Engineer: The target is the PTS EIIB type-3 domain of the lactose-specific EIICB component from Staphylococcus aureus.

Target sequence: QTNVLVLCAGGGTSGLLANALNKAAEEYHVPVKAAAGGYGAHMDIMKEYQLIILAPQVASNYEDIKQDTDRLGIKLAKTQGAEYIKLTRDGQAALDFVQQQFEN

Starting minibinder: SLSDKEFSRRIRRILRKYIPLLEKEAKAGSKIARKAARLMRALLKEKNHRAVVFDAIDKLAAVTDEPGISKKVLAIIVGFLEGLVDVAN

The predicted pose of the binder on its target:
């Protein structure tokens, strides 16, 4: 099972991408489980995840987080605004985005 | 399922929350915030929100990718869009 953490600005109210991922994972029988969290409050639980996706408003923190995710073996991706909104509306596209982060 | 009247009431509530935030940034000099606020005010004037909400989402999402957008203005527009998507789902 691939655990995915979606980080957004503090407040942690935006679970739309995580919800889209979870609904699509159930529909297509893909072993992905997503959670949403606020940047900063989440740092103690990073080890539980294989992929962290940065929402656009925290994407500027990419380089700061990358040191920790590289050390922990966690994949890190960031999103642009229009891309992020598209993914929240299209769970299959969101799953494709997740799978692409593990392809080389 | 929401009636058209309740759908519009929720859309207008979100608009009234976010428009002043963008207008403040526009007064501080952000041309991108001014553009976004004008798009939101146009949506506020619509009578059939269900017919136009996804077009508004697409237009405002494109604004988030404009070069030079500040972190603060980006956060305001994305938060607004998340609210619209939540109501429209």
């Amino acid at each position: 099972q691939t655990n995915v953490l979606v980080l957004c600005a503090g407040g942690g109210t935006s679970g739309l991408l995580a919800n889209a991922l979870n609904k699509a994972a159930e529909e297509y029988h893909v072993p992905v489980k997503a959670a949403a969290g606020g940047y900063g409050a989440h740092m103690d639980i990073m080890k539980e995840y294989q992929l962290i996706i940065l929402a656009p408003q925290v994407a500027s923190n990419y380089e700061d987080i990358k040191q920790d995710t590289d050390r922990l073996g966690i994949k890190l991706a960031k999103t642009q605004g229009a891309e992020y909104i598209k993914l929240t509306r299209d769970g299959q596209a969101a799953l494709d985005f997740v799978q692409q982060q593990f392809e080389n | 399922s929401l009636s058209d009247k309740e759908f519009s009431r929720r859309i207008r509530r979100i608009l009234r929350k976010y428009i002043p935030l963008l207008e403040k940034e526009a007064k501080a000099g952000s041309k991108i915030a001014r553009k976004a606020a004008r798009l939101m005010r146009a949506l506020l004037k619509e009578k059939n929100h269900r017919a136009v909400v996804f077009d508004a989402i697409d237009k405002l999402a494109a604004v988030t990718d404009e070069p030079g957008i500040s972190k603060k203005v980006l956060a305001i527009i994305v938060g607004f869009l998340e609210g619209l998507v939540d109501v429209a789902n």

Analyst: Every structure here, and every gain, loss or tie, is computed rather than measured.

Engineer: The first step makes binder mutations F54→D and V78→L. F54 rests against target R89, and V78 against target P56 and Y84. Is binding lost?

Analyst: No, a large gain is predicted, and this becomes the baseline. D54, on helix 3, forms a salt bridge with target R89, which gains contact with binder I57 and loses its bridge to binder D58. L78, on helix 4, meets target P56, Q57 and I85. Both charge pairing and a longer hydrophobic side chain could contribute.

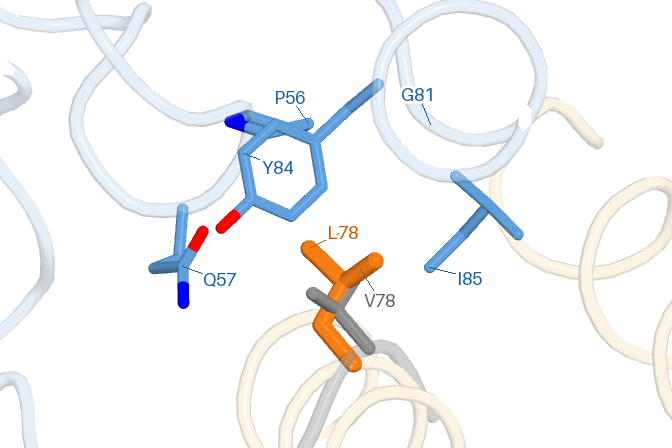
V78→L near target P56, Q57, Y84 and I85, with the old side chain gray, the new one orange and target residues blue. The close-ups each come from a single predicted structure, whose polar contacts are dashed; the description keeps to bonds found in a majority of the models.

Engineer: G79→R and G83→S replace helix 4 glycines that make no lasting target contact. Do they favour binding or disfavour it?

Analyst: They slightly favour predicted binding, and both are kept. R79 grazes target G10 and G11, S83 stays clear, and binder D58 regains its bridge to target R89. Replacing flexible glycines may steady the helix.

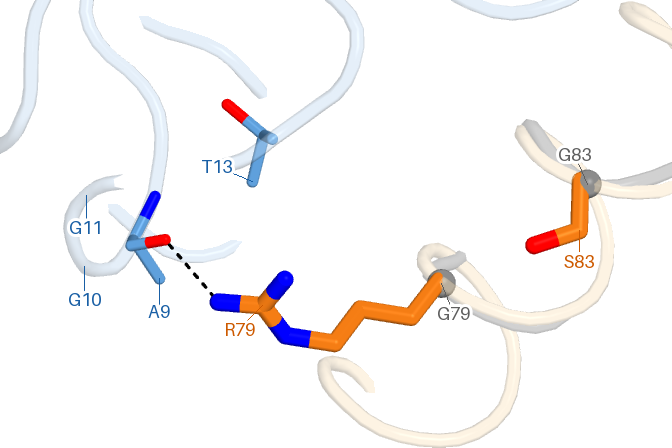
G79→R and G83→S with target A9, G10, G11 and T13.

Engineer: Next are S8→D, off the interface on helix 1, and A75→R, where alanine brushes target Q57. Do they disrupt association?

Analyst: No, modelled association is about the same, so the baseline stands. D8 stays off the target, and R75 still only brushes Q57. The bridge from binder D58 to target R89 disappears at little apparent cost.

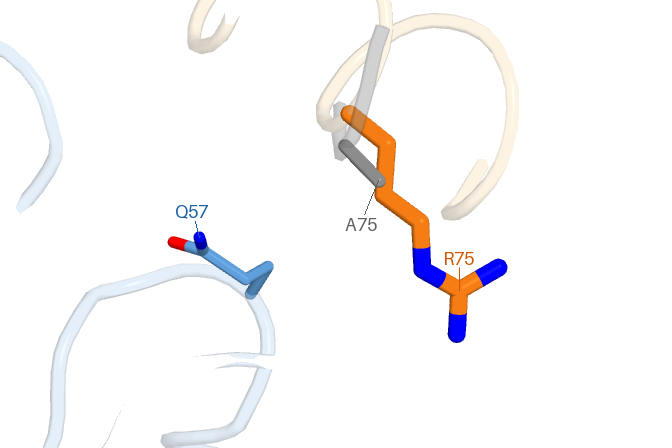
A75→R beside target Q57.

Engineer: Now S8→D comes with L81→A, shortening a helix 4 residue that lies against target I85. Is binding lost?

Analyst: Yes, predicted binding declines slightly, and the pair is set aside. A81 still touches I85, while binder L78 shifts from target Q57 to Y84. Alanine may bury less hydrophobic surface, though its effect isn't isolated.

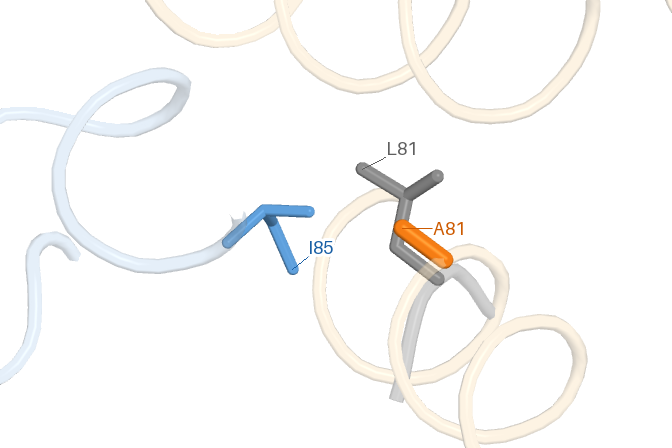
L81→A beside target I85.

Engineer: What about T64→Y and L81→F? T64 skims target G81 and A82, and L81 contacts target I85. Favourable or unfavourable?

Analyst: Strongly unfavourable in the prediction, so neither stays. The binder has no reliable placement, leaving no new contacts to interpret. One or both rings may crowd this target helix.

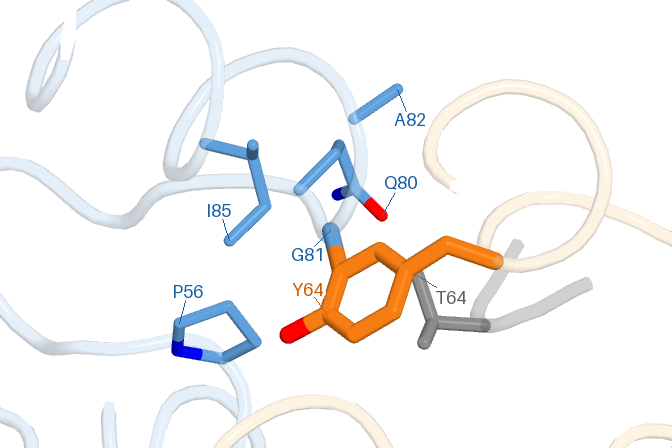
T64→Y with target Q80, G81, A82 and I85.

Engineer: Take S8→D, A37→L, L81→A and N89→Q together. S8 and A37 lie off the interface, L81 meets target I85, and the binder's terminal N89 grazes target T88 and R89. Is association disrupted?

Analyst: No, computed association is promoted, and all four enter the baseline. Q89 hydrogen-bonds to the backbone of target T88, A81 keeps I85, and D8 and L37 make no steady contact. Binder E82 gains a hydrogen bond to target S14, and binder L78 trades target Q57 for Y84. Since S8→D with L81→A is slightly unfavourable, the gain probably involves glutamine's longer reach, an indirect effect of L37 on helix 2, or both.

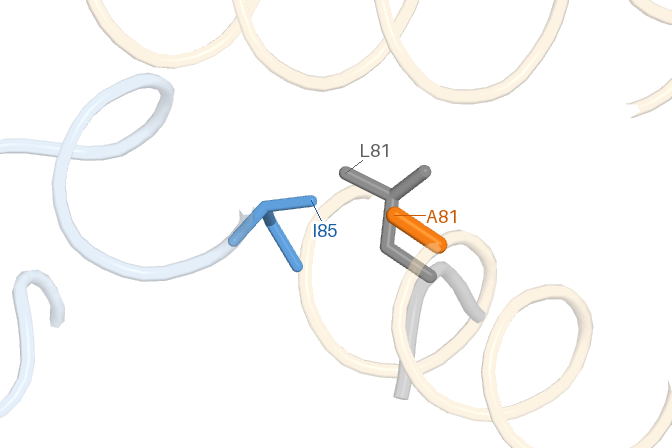
L81→A next to target I85.

Engineer: L78 now lies against target P56, Y84 and I85, and binder V85 against target L16 and R89. Is binding lost with L78→F and V85→Y?

Analyst: Yes, predicted binding falls steeply, and the baseline holds. No dependable arrangement emerges. These sites accept aliphatic side chains and may lack room for the rings.

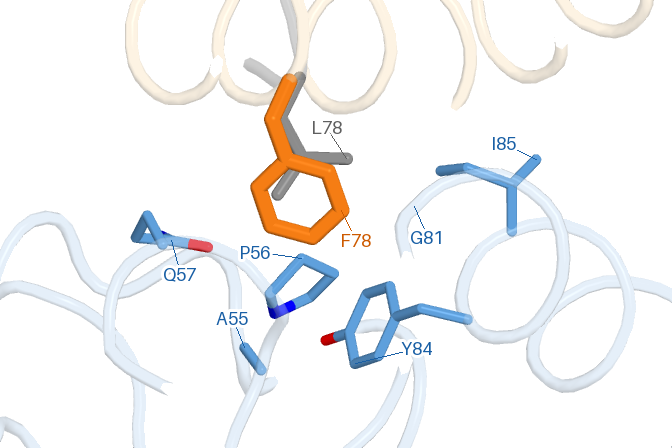
L78→F among target P56, Q57, Y84 and I85.

Engineer: Consider D54→H, A75→R, A81→L and Q89→N. On the target, D54 bridges to R89, A75 brushes Q57, A81 touches I85 and Q89 bonds to T88. Does the set favour binding or disfavour it?

Analyst: It disfavours modelled binding and is dropped. H54 makes a hydrogen bond to R89 in place of the salt bridge, R75 grazes target A9, L81 keeps I85, and N89 only skims T88. Binder E82 loses its bond to target S14. These weakened polar links may outweigh new bonds from binder R79 to the backbone of target G10 and G11.

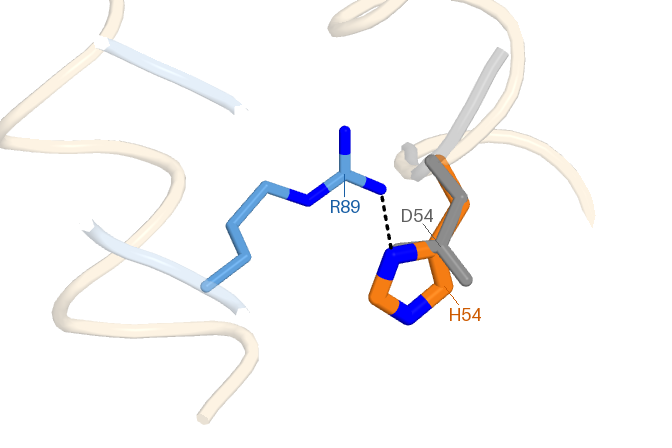
D54→H beside target R89.

Engineer: D54→F replaces that same partner of target R89, and L74→F changes a helix 4 residue resting on target P56 and Q57. Do they disrupt association?

Analyst: Yes, severely, by prediction, so neither is kept. F54 hardly reaches R89, and F74 meets target P56 and G81. Binder I57 loses R89, and binder D65 loses its backbone bonds to target G81 and A82, although binder T64 gains one to A82. Lost charge pairing and a ring intruding near G81 are both plausible causes.

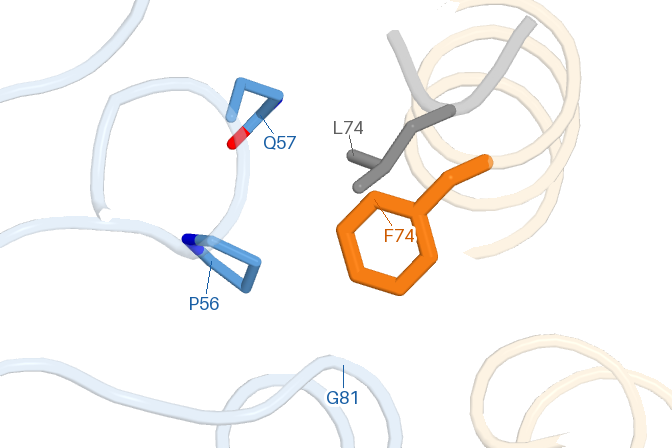
L74→F with target P56, Q57 and G81.

Engineer: Next come A61→K, D65→H, K71→Y and L74→V. On the target, A61 nestles against A82 and I85, D65 bonds to the backbone of G81 and A82, K71 skims Q57, S60 and N61, and L74 covers P56 and Q57. Is binding lost?

Analyst: Yes, expected binding drops sharply, and the baseline stays. The binder's position becomes uncertain. Lysine may fit poorly in alanine's small hydrophobic site, but any of the four could be responsible.

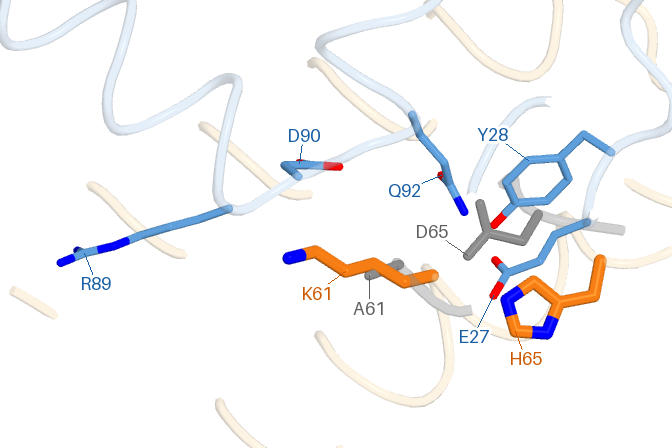
A61→K and D65→H, with the old binder laid onto the new pose, near target E27, Y28, R89 and D90.

Engineer: How about A61→I, R79→L, E82→V and Q89→H? On the target, A61 meets A82 and I85, R79 grazes G11 and G12, E82 bonds to S14 and Y84 while touching L16, and Q89 bonds to T88. Is binding favoured or disfavoured?

Analyst: Heavily disfavoured in the model, with no trustworthy placement, so all are discarded. Valine cannot make glutamate's side-chain hydrogen bonds, and isoleucine may crowd position 61, though their shares can't be separated.

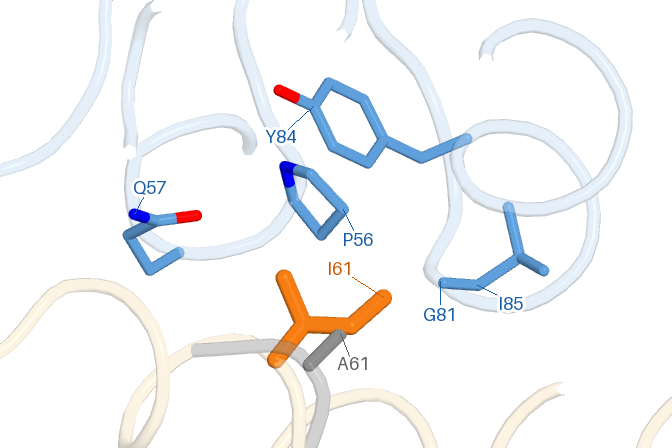
A61→I, with the old binder laid onto the new pose, near target P56, G81, Y84 and I85.

Engineer: Now L74→K, L78→V, A81→L and Q89→N. The leucines together cover target P56, Q57, Y84 and I85, while A81 meets target I85 and Q89 bonds to target T88. Is association disrupted?

Analyst: Yes, predicted association weakens, and the baseline remains. K74 keeps only P56, V78 only Y84, L81 retains I85, and N89 lacks the T88 bond. Binder I57 and D58 lose target R89, and binder E82 touches target S14 without bonding. This thinner interface probably outweighs a new bond from binder R79 to target G10.

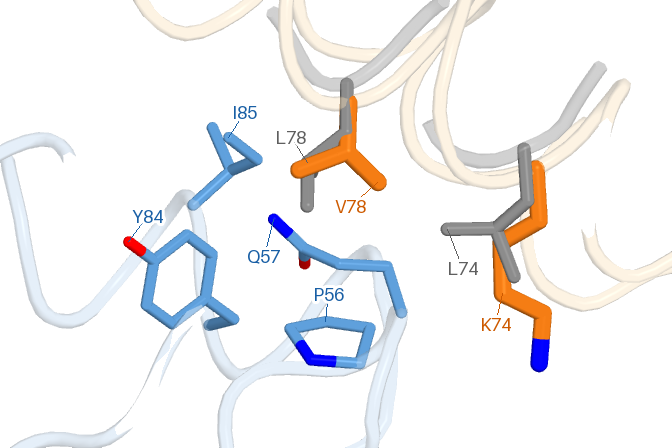
L78→V and L74→K with target P56, Q57, Y84 and I85.

Engineer: T64→Y and K71→H alter light contacts, T64's with target G81 and A82, and K71's with target Q57, S60 and N61. Is binding lost?

Analyst: Yes, computed binding declines greatly, with no settled placement, and neither is adopted. Both steps containing Y64 fare badly, hinting at limited room there, though it never appears alone.

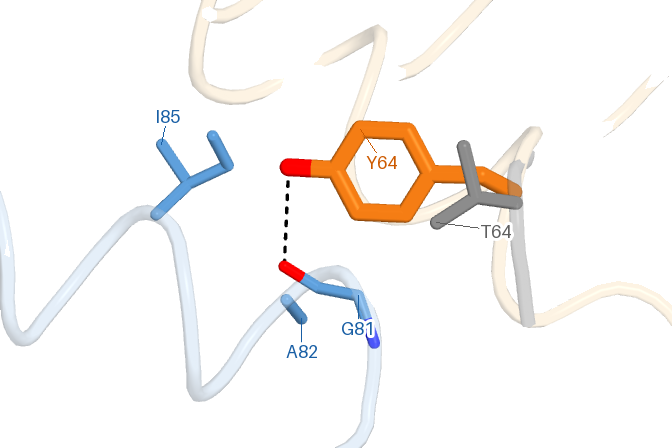
T64→Y near target G81, A82 and I85.

Engineer: Suppose only L78→V and A81→L are made, where L78 contacts target P56, Y84 and I85, and A81 shares I85. Do they favour binding or disfavour it?

Analyst: Neither, the prediction suggests, so the baseline is unchanged. V78 meets target P56, Q57 and Y84, L81 covers I85, and binder R79 bonds to the backbone of target G11. Enlarging one hydrophobic side chain may compensate for shrinking its neighbour a helical turn away.

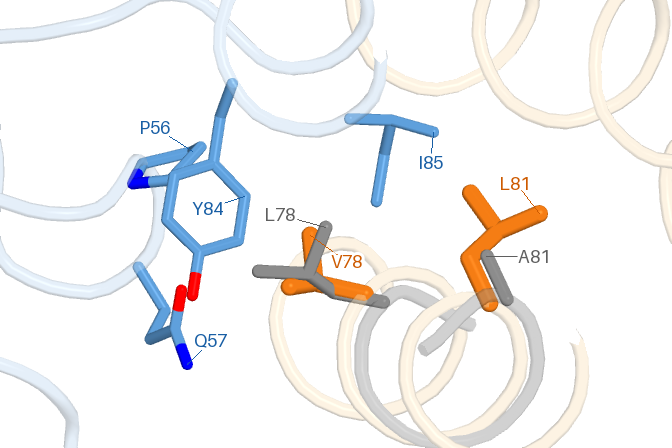
L78→V and A81→L with target P56, Q57, Y84 and I85.

Engineer: R13→K and L44→Y, both off the interface, accompany D54→H and L78→V. D54 pairs with target R89, and L78 spans target P56, Y84 and I85. Do these disrupt association?

Analyst: Yes, modelled association suffers, and none is retained. K13 and Y44 stay clear, H54 hydrogen-bonds to R89, and V78 keeps only Y84. Binder T64 and K71 gain bonds to target A82 and N61, but binder E82 loses its bond to target S14. Both H54 designs fall behind, perhaps because mostly neutral histidine is a poorer partner for arginine than aspartate is.

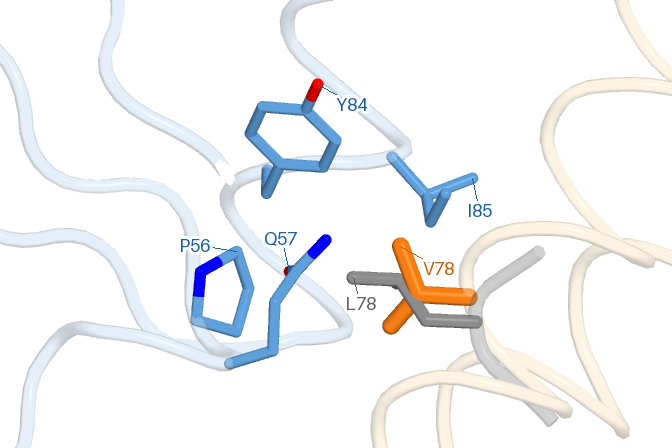
L78→V among target P56, Q57, Y84 and I85.

Engineer: D65 touches target Q80 and bonds to the backbone of target G81 and A82, while K71 brushes the target loop around S60. Is binding lost with D65→Y and K71→H?

Analyst: Yes, a large loss is predicted, without a reliable pose, and the baseline stands. Aspartate suits the exposed backbone amides at the start of a helix, as at target A82, and tyrosine probably cannot substitute. H71 may also contribute.

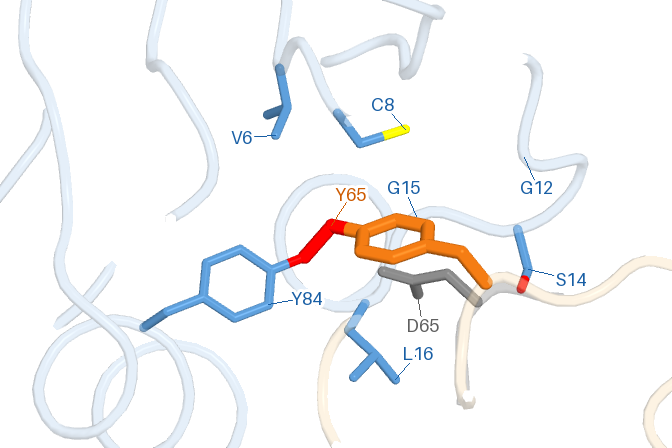
D65→Y, with the old binder laid onto the new pose, near target G12, S14, L16 and Y84.

Engineer: L78→V and A81→L return, facing target P56, Y84 and I85, now with K59→E and Q89→N. K59 has no steady target partner, and Q89 bonds to target T88. Favourable or unfavourable?

Analyst: Unfavourable for predicted binding, so the set is dropped. V78 keeps P56 and Y84, L81 keeps I85, E59 stays clear, and N89 merely grazes target T88 and R89. Binder R79 gains bonds to target G10 and T13, but binder D58, L74 and E82 lose their respective links to target R89, Q57 and S14. Since L78→V with A81→L is neutral, suspicion falls on the shorter N89 or the charge reversal at 59.

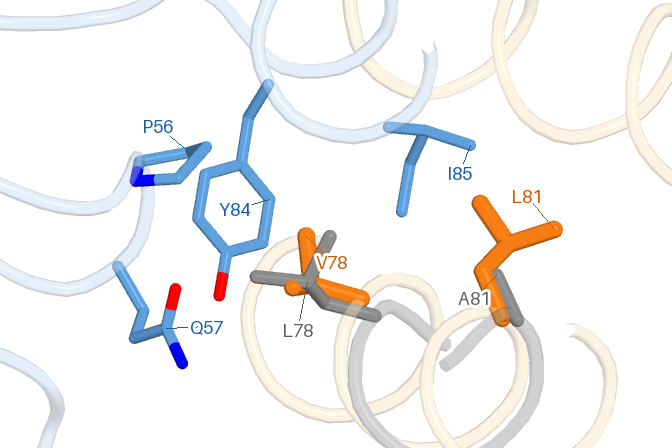
L78→V and A81→L facing target P56, Q57, Y84 and I85.

Engineer: D54→Y and I57→E change a salt bridge and a nonpolar contact, both with target R89. Is association disrupted?

Analyst: Yes, badly in the model, leaving the pose uncertain and the baseline intact. An acid at 57 apparently doesn't make up for these losses. R89 may prefer an acid at its tip and a hydrophobic neighbour along its stem.

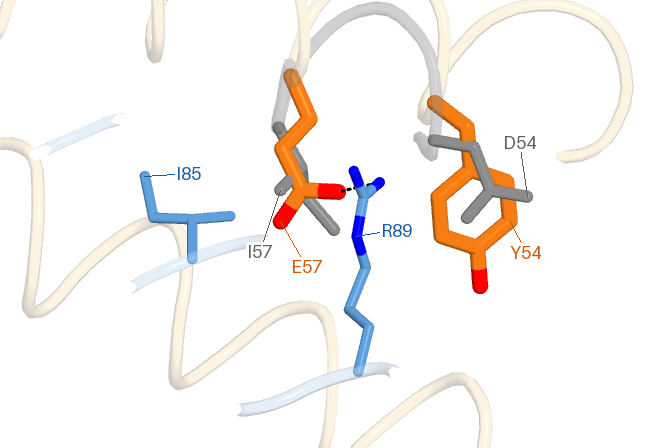
I57→E and D54→Y with target I85 and R89.

Engineer: And D65→W with K71→N? D65 holds the backbone of target G81 and A82, and K71 skims target Q57, S60 and N61. Is binding lost?

Analyst: Yes, expected binding falls far, with no credible placement, and neither is kept. Every replacement of D65 fares badly, consistent with its backbone bonds mattering, but each also changes K71.

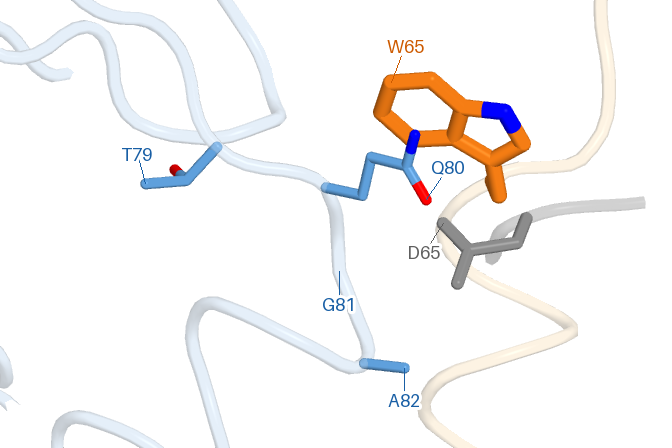
D65→W near target T79, Q80, G81 and A82.

Engineer: Which design is best overall?

Analyst: The baseline from the sixth step, carrying S8→D, A37→L, F54→D, V78→L, G79→R, L81→A, G83→S and N89→Q. It is predicted to bind far better than the start, with a confidently modelled interface.

Final sequence: SLSDKEFDRRIRRILRKYIPLLEKEAKAGSKIARKALRLMRALLKEKNHRAVVDDAIDKLAAVTDEPGISKKVLAIILRFAESLVDVAQ

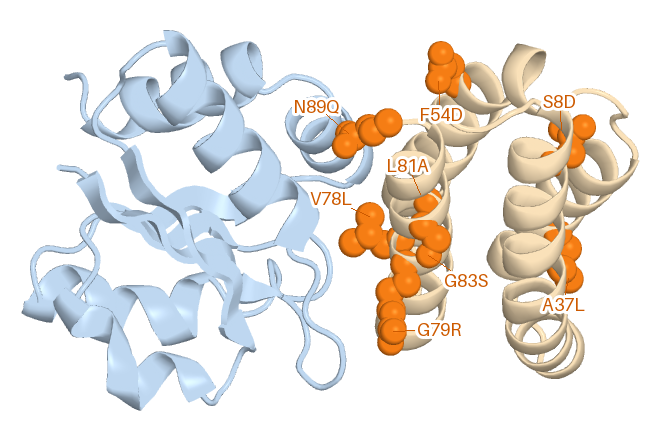
The final complex, with the target pale blue, the binder pale orange and side chains that differ from the start as orange spheres.

Engineer: What does this target want from a binder?

Analyst: The predictions favour a hydrophobic centre bordered by polar contacts, carried by helices 3 and 4. In the centre, they favour small A61 against target A82 and I85, aliphatic L74 and L78 over the patch around target P56 and Y84, and V85 against target L16. At binder positions 78 and 81, leucine with alanine and valine with leucine do about equally well.

At the edges, they favour acidic D54 and D58 with nonpolar I57 around target R89, D65 at the backbone of target G81 and A82, E82 bonding to target S14 and Y84, and Q89 reaching the backbone of target T88.

Because the mutations come in groups, individual preferences remain inferences. Still, the predictions favour avoiding the loss of the acids at binder 54, 65 and 82, larger residues at 61, and aromatic rings at 64 or in the hydrophobic centre.